# Mutational analysis of a nanobody designed against a KTSC domain-containing protein

The target was a KTSC domain-containing protein from Burkholderiaceae.

Target sequence: MQPYRNVAGNSGVTAFEILRDGIRVRFADGRTYLYTYRESGRTHVEQMKQRARAGRGLSSYISQTHVPYADKTDRRHD

Starting nanobody, numbered sequentially along the chain: QVQLVESGGGLVQPGRSLRLSCAASGYSISGDLFAWYRQAPGKQRELVASILGYDRTNYADSVKGRFTISRDNGKNTVYLQMNSLKPEDTAVYYCNVNGRGYWGQGTQVTVSS

Co-folded model of the target and the binder:
């Protein structure tokens, strides 16, 4: 995963990974969410990619639009 | 700069409930990921619960079904409702916003007969 720049300094997102048909997003609580065209919708995924690359607005987009995710994992013992 | 203050801890018997509060001093918090962590003596700090926005919650397996994280409509207070407390829940509880490295003093929860 690559670091999320967090330009404003107020985001809970720490890292992301751009995939062909999705995006993976890691939050500061150690949770990682997978968003895919199939489960999340192409429009949401592309909006999230744009914000991830920009380093701003990703977390607020997710929370305000309630984007459904395809998978959720946690990092234990990290 | 935001200062987070935890409250609501105490000494209680097993099976009882406590409600923890986390409030920001001074002004509204602009973050959207709130979490409660706990640290017992001799153990690493562990995630207990988190809330993204107002309704996307996550819980540690050890507290699922017993603890509930919530946030008020004013954006400044996050709660942890702890039901059916067990001795293994004994710890100092800390709140955190957006994974910031600042950790306050926390609030002690002791569950003992």
């Amino acid at each position: 995963m690559q670091p999320y720049r967090n330009v404003a300094g107020n985001s809970g997102v720490t890292a992301f990974e751009i995939l062909r048909d999705g995006i993976r997003v890691r939050f500061a609580d150690g949770r990682t969410y997978l968003y895919t065209y199939r489960e999340s919708g192409r429009t949401h995924v592309e909006q999230m990619k744009q914000r991830a690359r920009a380093g701003r607005g990703l977390s607020s987009y997710i929370s305000q639009t309630h984007v459904p995710y395809a998978d959720k994992t946690d990092r234990r013992h990290d | 700069q935001v200062q987070l203050v935890e409250s609501g801890g105490g000494l209680v018997q097993p099976g009882r409930s406590l409600r923890l509060s986390c409030a920001a001093s001074g002004y509204s918090i602009s973050g959207d990921l709130f979490a409660w962590y706990r640290q017992a003596p001799g153990k690493q700090r562990e995630l207990v619960a988190s809330i993204l926005g107002y309704d996307r919650t996550n819980y540690a397996d050890s507290v699922k079904g017993r603890f509930t994280i919530s946030r008020d409509n004013g954006k400044n207070t996050v709660y942890l409702q702890m039901n059916s407390l067990k001795p293994e829940d004994t710890a100092v509880y800390y709140c955190n916003v957006n994974g910031r490295g600042y950790w306050g003093q926390g609030t002690q929860v002791t569950v003992s007969s």

All structures and binding outcomes reported here were computed rather than measured.

(1) Leu33Tyr altered a CDR1 residue of the starting design, the initial template, that lay against target Gly12, Phe27, Ala28 and Asp29. The predicted affinity was greatly lowered, and the template was retained. The mutant could not be placed reliably on the target, possibly because a phenol ring was too large for the space that leucine filled.

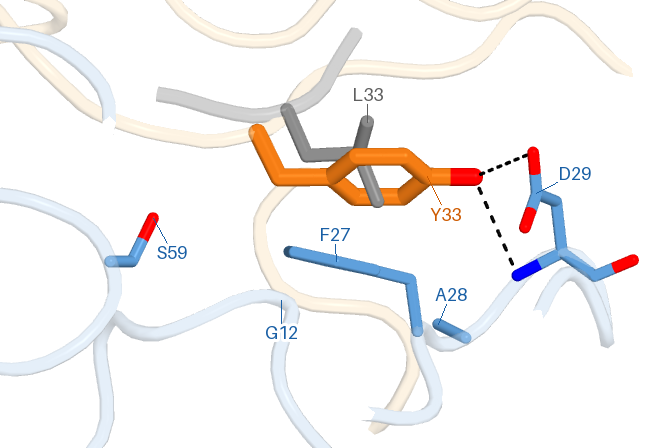
Leu33Tyr near target Gly12, Phe27, Ala28 and Asp29, with the old side chain in gray, the new one in orange and target residues in blue. Here and below, any dashes link polar atoms that lie close in one sampled model; a bond that most other predictions lack is treated as absent in the text.

(2) The next mutant was Asp32Ser+Asp55Arg+Tyr59Val+Gly99Glu. Binder Asp32 had hydrogen-bonded to target Ser59, while the other three residues only grazed target His66, Arg31 and Ala28, respectively. Predicted binding under these mutations was severely impaired, and they were discarded. No dependable binding mode emerged. Glu99 may have brought a negative charge too close to target Asp29, but the four effects could not be separated.

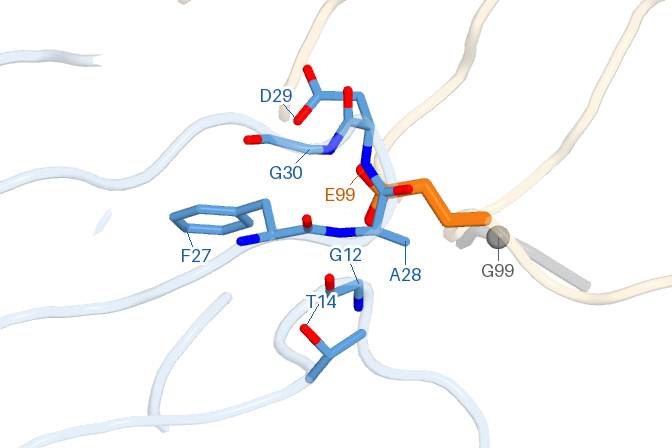
Gly99Glu, overlaid on the template pose, near target Phe27, Ala28 and Asp29.

(3) Gly31Asp+Asp32Glu+Arg56Gly+Gly99Gln replaced two glycines that skimmed target Asn10 and Ala28, and the aspartate bonded to target Ser59. It also removed CDR2 Arg56, which had rested on target Tyr33 and Tyr69 and hydrogen-bonded to Tyr35 and the Val67 backbone. Computed target binding was sharply diminished, so the template stood. The mutant's position was uncertain. Loss of the arginine's contacts was a plausible contributor, although it was not tested alone.

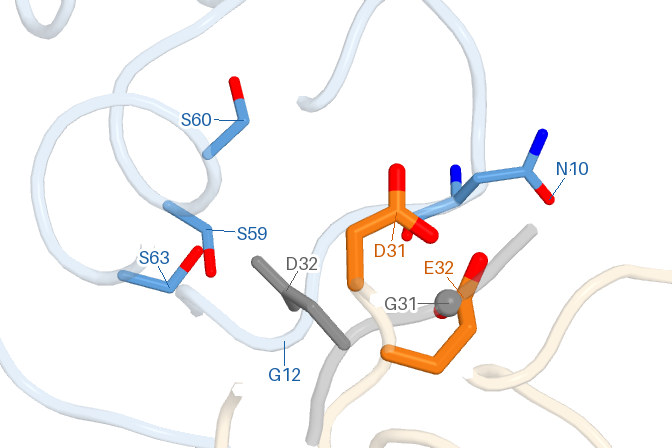
Asp32Glu and Gly31Asp, overlaid on the template pose, near target Asn10, Gly12 and Ser59.

(4) Leu52Phe enlarged a CDR2 side chain that had packed against target Phe27. It rendered the binder much stickier in the prediction, and the mutant became the template. Phe52 kept that contact and also reached Ser59, Ile62 and Ser63 on a target helix, while binder Arg56 gained packing with target Phe27 and a hydrogen bond to Tyr33. The ring probably filled the largely nonpolar space between strand and helix more completely.

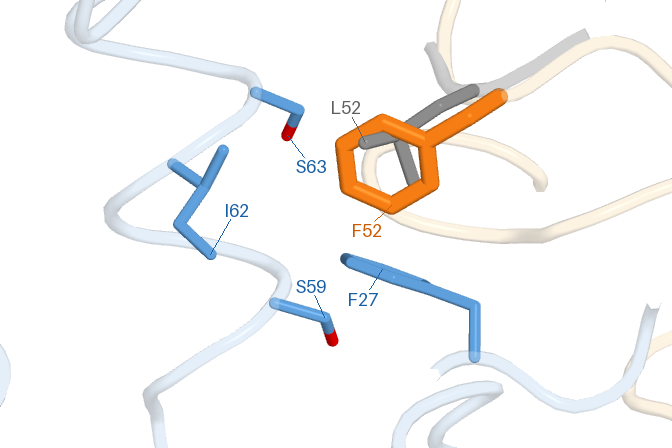
Leu52Phe with target Phe27, Ser59, Ile62 and Ser63.

(5) Arg56Phe replaced the arginine that now lay against target Phe27 and Tyr33 and hydrogen-bonded to Tyr33 and Tyr35. Predicted affinity decreased steeply relative to the template, and Arg56 was kept. Phe56 settled against target Ile62, His66 and Tyr69 instead. In this background, the new packing apparently did not compensate for the lost bonds to the tyrosines.

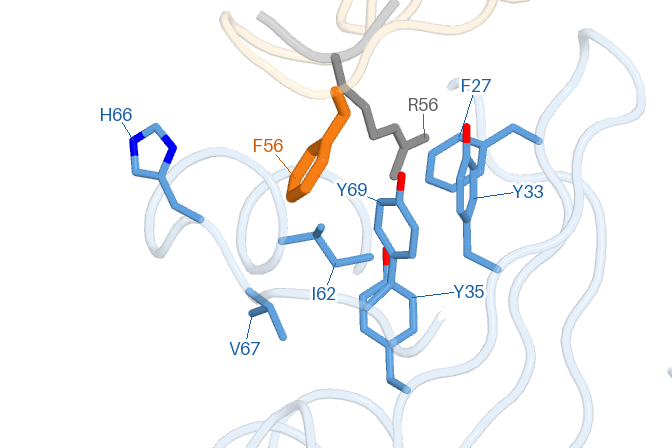
Arg56Phe among target Phe27, Tyr33, Tyr35, Ile62, His66 and Tyr69.

(6) Asp55Leu changed a CDR2 residue that only brushed target His66. Following this mutation, the modelled complex showed greatly impaired binding, and the template was unchanged. No well-defined pose was obtained. So light a contact did not explain the loss, though aspartate may have supported the loop's turn or suited a solvent-exposed position.

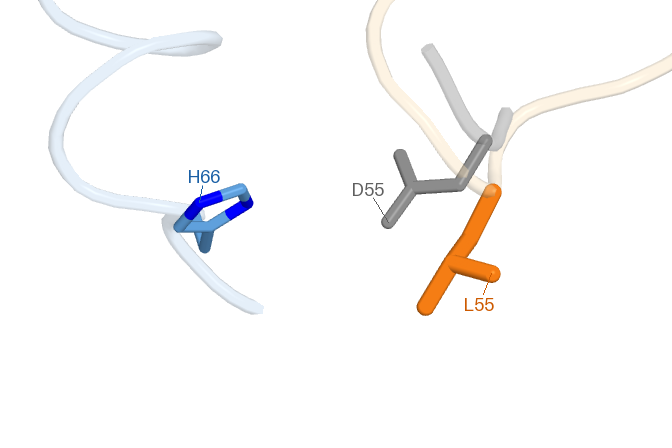
Asp55Leu, overlaid on the template pose, beside target His66.

(7) Phe52Gln put an amide in place of the ring that contacted target Phe27, Ser59, Ile62 and Ser63. The predicted affinity fell far below that of the template, which was retained. The mutant had no reliable docking position, consistent with a flexible, polar side chain being a poor partner for target Phe27 and Ile62.

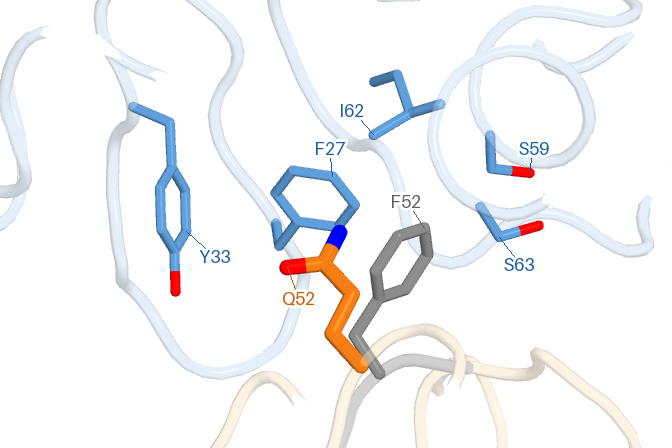
Phe52Gln, overlaid on the template pose, near target Phe27, Ser59, Ile62 and Ser63.

(8) Arg100Met affected a CDR3 residue that had no persistent target contact in this template. Predicted binding was essentially preserved, and the mutation was not adopted. Methionine likewise made no lasting contact, suggesting that the positive charge contributed little here.

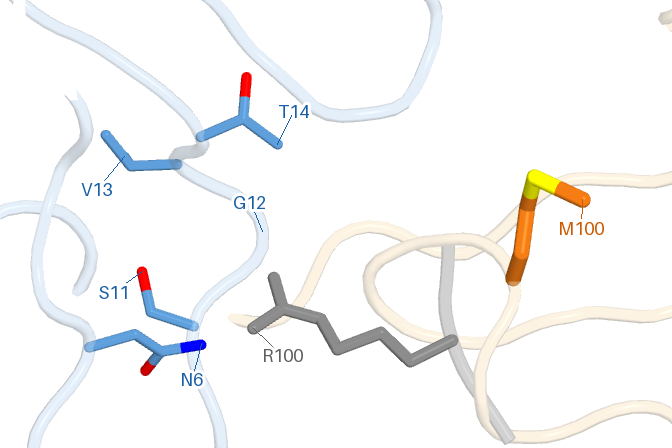
Arg100Met near target Asn6 and Ser11 to Thr14.

(9) Leu33Glu introduced a carboxylate where leucine met target Gly12, Phe27, Ala28 and Asp29. Computed target binding was strongly diminished, and Leu33 stayed. The complex could not be modelled with confidence. Partly burying a negative charge beside target Asp29 was probably costly. With the tyrosine result, this suggested a site suited to a nonpolar side chain of moderate size.

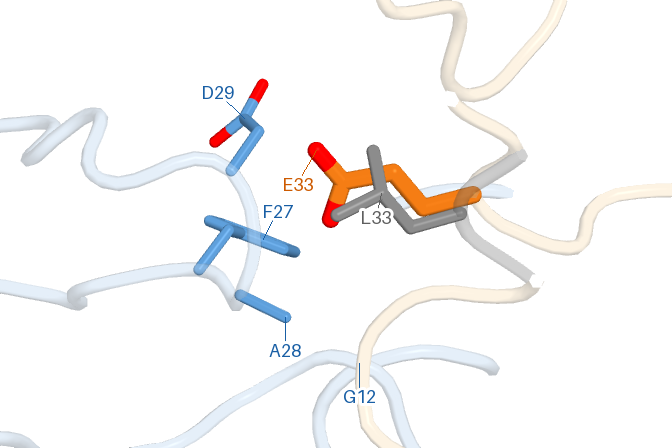
Leu33Glu, overlaid on the template pose, near target Gly12, Phe27, Ala28 and Asp29.

(10) Ser50Gly removed a CDR2 side chain that both touched and hydrogen-bonded to target Asp29. The binder was predicted to be far less sticky, and the mutation was rejected. No convincing pose remained. The serine hydroxyl probably satisfied the target carboxylate, which binder Leu33 and framework Leu47 partly shielded from water.

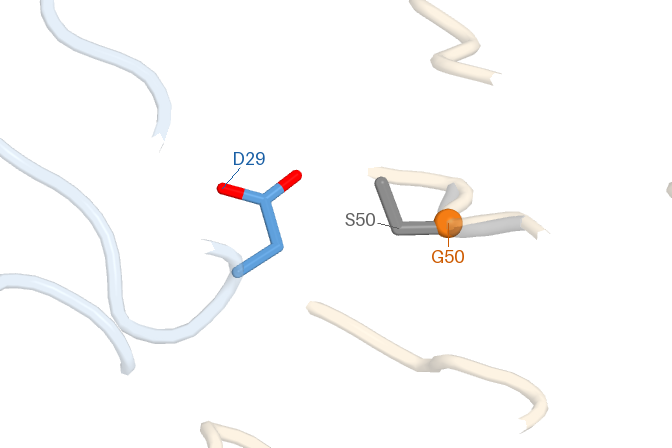
Ser50Gly, overlaid on the template pose, beside target Asp29.

(11) Asn98Leu replaced a CDR3 residue that hydrogen-bonded to the backbone of target Asn10 and Gly12 and lay against Ser11 and Gly12. Predicted affinity decreased greatly relative to the template, which was kept. The mutant's placement was unresolved. Leucine resembles asparagine in size but has no polar side-chain groups, so the bonds to this target loop were probably what mattered.

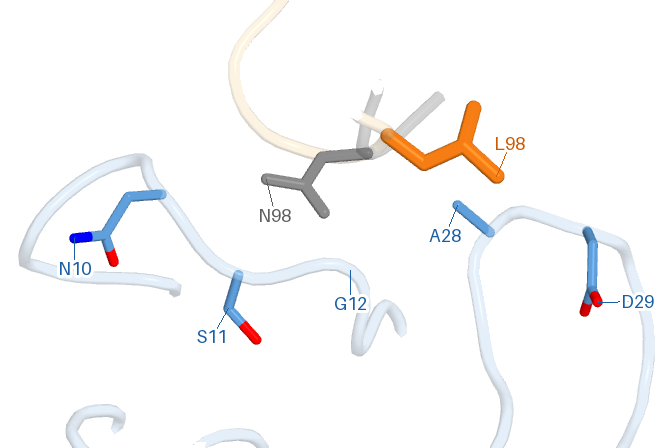
Asn98Leu near target Asn10, Ser11 and Gly12.

(12) Gly31Gln added a side chain at a CDR1 position that had no stable target contact in the template. The resulting complex showed severely impaired binding in the prediction, and glycine was retained. Gln31 only grazed target Ser59, Ser60, Ser63 and Gln64. Binder Leu33 and Arg56 both lost contact with target Phe27, and Arg56 traded its bond to Tyr33 for contacts with the Val67 backbone and Tyr69. The added bulk may have nudged the binder away from Phe27.

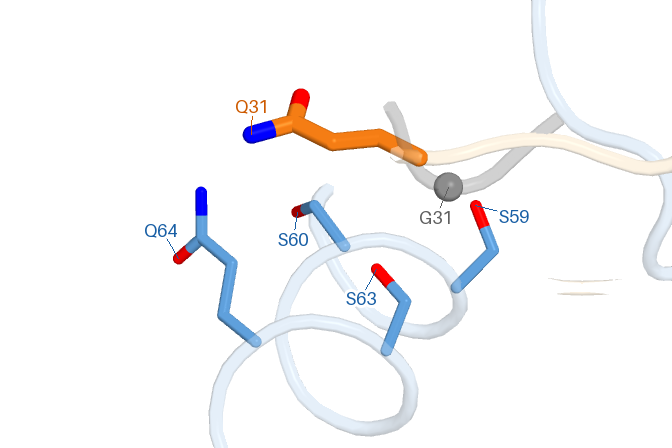
Gly31Gln with target Ser59, Ser60, Ser63 and Gln64.

(13) Arg100Tyr placed an aromatic ring where the template's arginine made no consistent contact with the target. The predicted affinity was lowered, so the template stood. Tyr100 did not engage the target either, and the contacts did not explain why it fared worse than methionine.

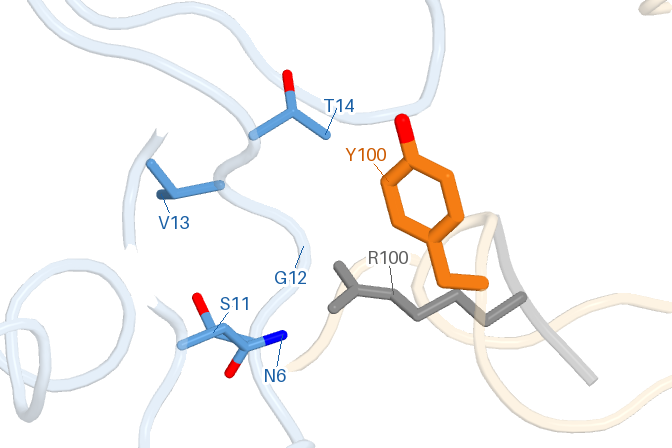
Arg100Tyr near target Asn6 and Ser11 to Thr14.

(14) Leu33Phe+Asp55Thr+Arg56Met+Asn98Leu altered the leucine beside target Phe27 and Asp29, the aspartate near His66, the arginine bonded to Tyr33 and Tyr35, and the asparagine bonded to the Asn10 and Gly12 backbone. Predicted binding under this combination was greatly impaired, and none of it was carried forward. No trustworthy pose was found. Asn98Leu had been highly damaging alone and might have sufficed, leaving the other effects unknown.

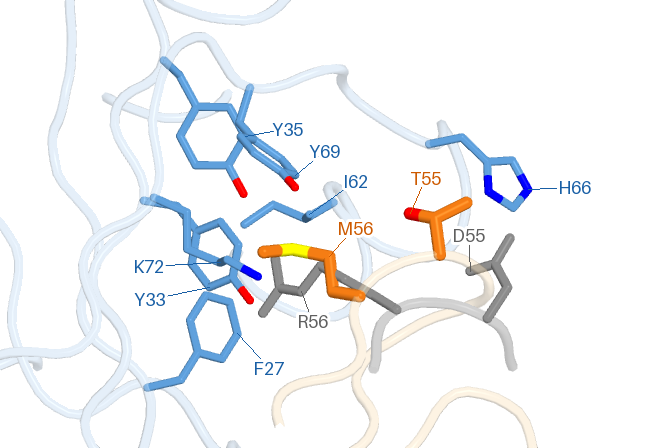
Arg56Met and Asp55Thr, overlaid on the template pose, near target Phe27, Tyr33, Tyr35 and His66.

(15) Ile29Ser shortened a CDR1 side chain that made no sustained contact with the target. Computed target binding was enhanced, and this mutant, which also carried Phe52, became the template. Ser29 made no sustained contact either, so the gain lacked a direct explanation. A smaller, polar residue may have let CDR1 adopt a more favorable shape.

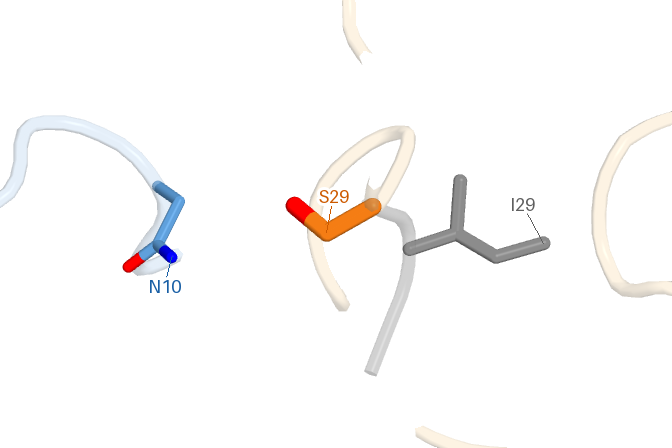
Ile29Ser near target Asn10, with the earlier binder overlaid on the new pose.

(16) Phe52Gly deleted the ring that rested on target Phe27, Ser59, Ile62 and Ser63. It left the binder far less sticky in the prediction, and Phe52 was kept. The mutant could not be docked with any certainty, presumably because the space between target strand and helix was left unfilled.

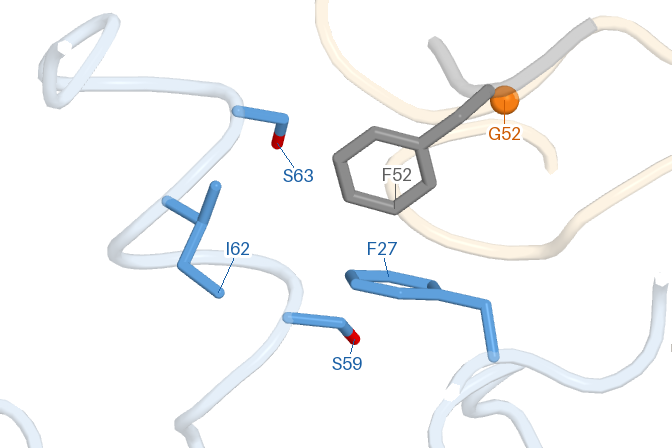
Phe52Gly, overlaid on the template pose, near target Phe27, Ser59, Ile62 and Ser63.

(17) Arg56Phe was tested again, now in the Ser29 template, where the arginine still contacted target Phe27 and bonded to Tyr33 and Tyr35. Predicted affinity decreased, though less steeply than before, and the template was retained. Phe56 packed only against target His66. With Phe52 present, the ring again seemed unable to replace the arginine's interactions.

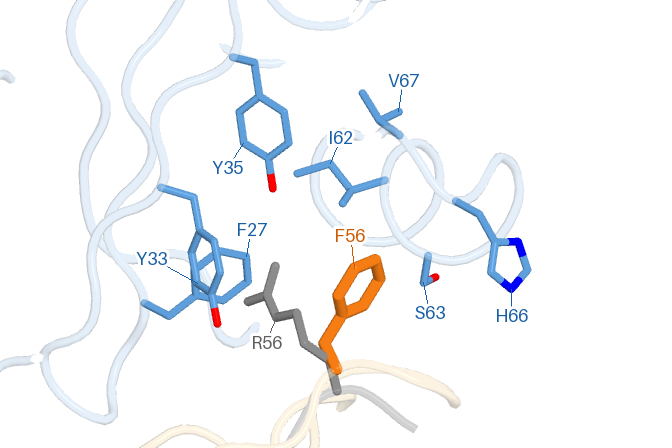
Arg56Phe among target Phe27, Tyr33, Tyr35 and His66.

(18) The next mutant was Asp32Asn+Phe52Leu+Arg56Phe+Arg100Ser. In the template, Asp32 grazed target Asn10, Phe52 spanned Phe27 and the helix, Arg56 bonded to Tyr33 and Tyr35, and Arg100 now bonded to the Gly9 backbone. Following these mutations, the modelled complex showed improved binding, and the mutant became the template. Asn32 packed against target Asn10 and formed a main-chain hydrogen bond with it. Leu52 touched target Phe27 and Ser63, Phe56 lay on Tyr33 and Ile62, and Ser100 had no lasting partner. CDR1 also engaged more closely: Ser29 touched target Asn10, Ser30 bonded to Gln64, and Gly31 paired backbone to backbone with Gly12. Binder Asn98, however, lost its bond to target Asn10. The smaller Leu52 may have made room for Phe56, but no single mutation could be credited.

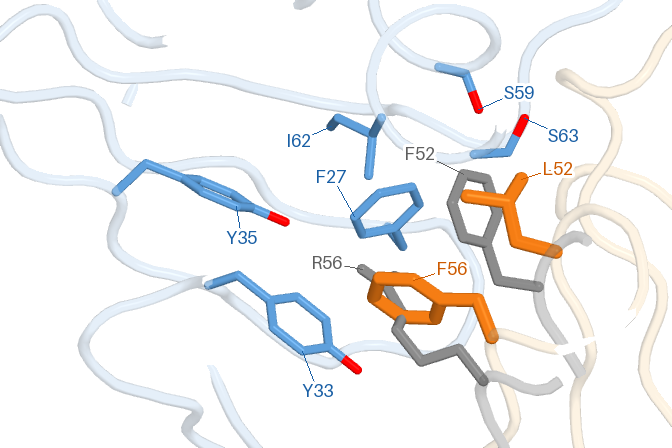
Phe52Leu and Arg56Phe with target Phe27, Tyr33, Ile62 and Ser63.

(19) Leu52Gly removed the side chain that lay against target Phe27 and Ser63. The predicted affinity was greatly lowered, and Leu52 was retained. No reliable pose was recovered, suggesting that nonpolar bulk was needed here even with Phe56 nearby.

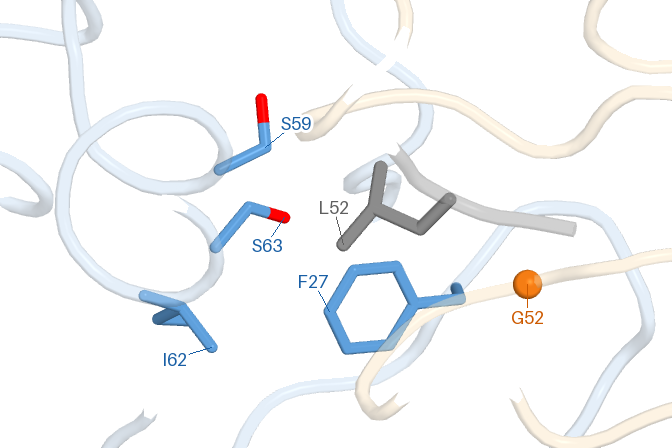
Leu52Gly, overlaid on the template pose, near target Phe27 and Ser63.

The best design overall was mutant 18, which differed from the start by Ile29Ser+Asp32Asn+Arg56Phe+Arg100Ser, position 52 having returned to leucine. It was predicted to bind far better than the starting nanobody, with a confidently modelled interface.

Final sequence: QVQLVESGGGLVQPGRSLRLSCAASGYSSSGNLFAWYRQAPGKQRELVASILGYDFTNYADSVKGRFTISRDNGKNTVYLQMNSLKPEDTAVYYCNVNGSGYWGQGTQVTVSS

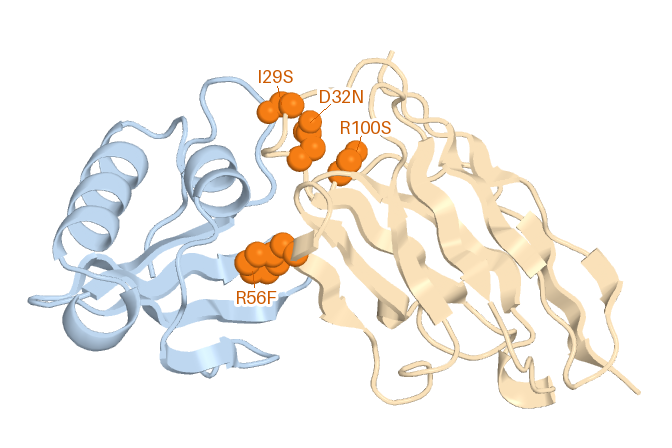
The final complex, with the target in pale blue, the binder in pale orange and side chains that differ from the start as orange spheres.

Taken together, the predictions favored leucine or phenylalanine at binder position 52, against target Phe27 and the adjacent helix. At position 56, beside target Tyr33, they preferred arginine when Phe52 was present, and favored phenylalanine only in the combination that included Leu52. Around target Asp29 they favored the moderate nonpolar bulk of Leu33 and the hydroxyl of Ser50. The target loop from Asn10 to Gly12 was best met by the amide of Asn98 and by a CDR1 with small residues, Ser29 and Gly31; in the final design, Gly31 and Asn32 bonded to it through their backbones. Binder Asp55 bonded to target His66 in that design, and Asn58, never mutated, bonded to target Arg31, Tyr33 and Lys72.

The predictions disfavored glycine or glutamine at binder position 52, tyrosine or glutamate at 33, glycine at 50, glutamine at 31, and leucine at 55 or 98. Position 100 appeared to carry little of the interface and accepted methionine, although tyrosine was disfavored there.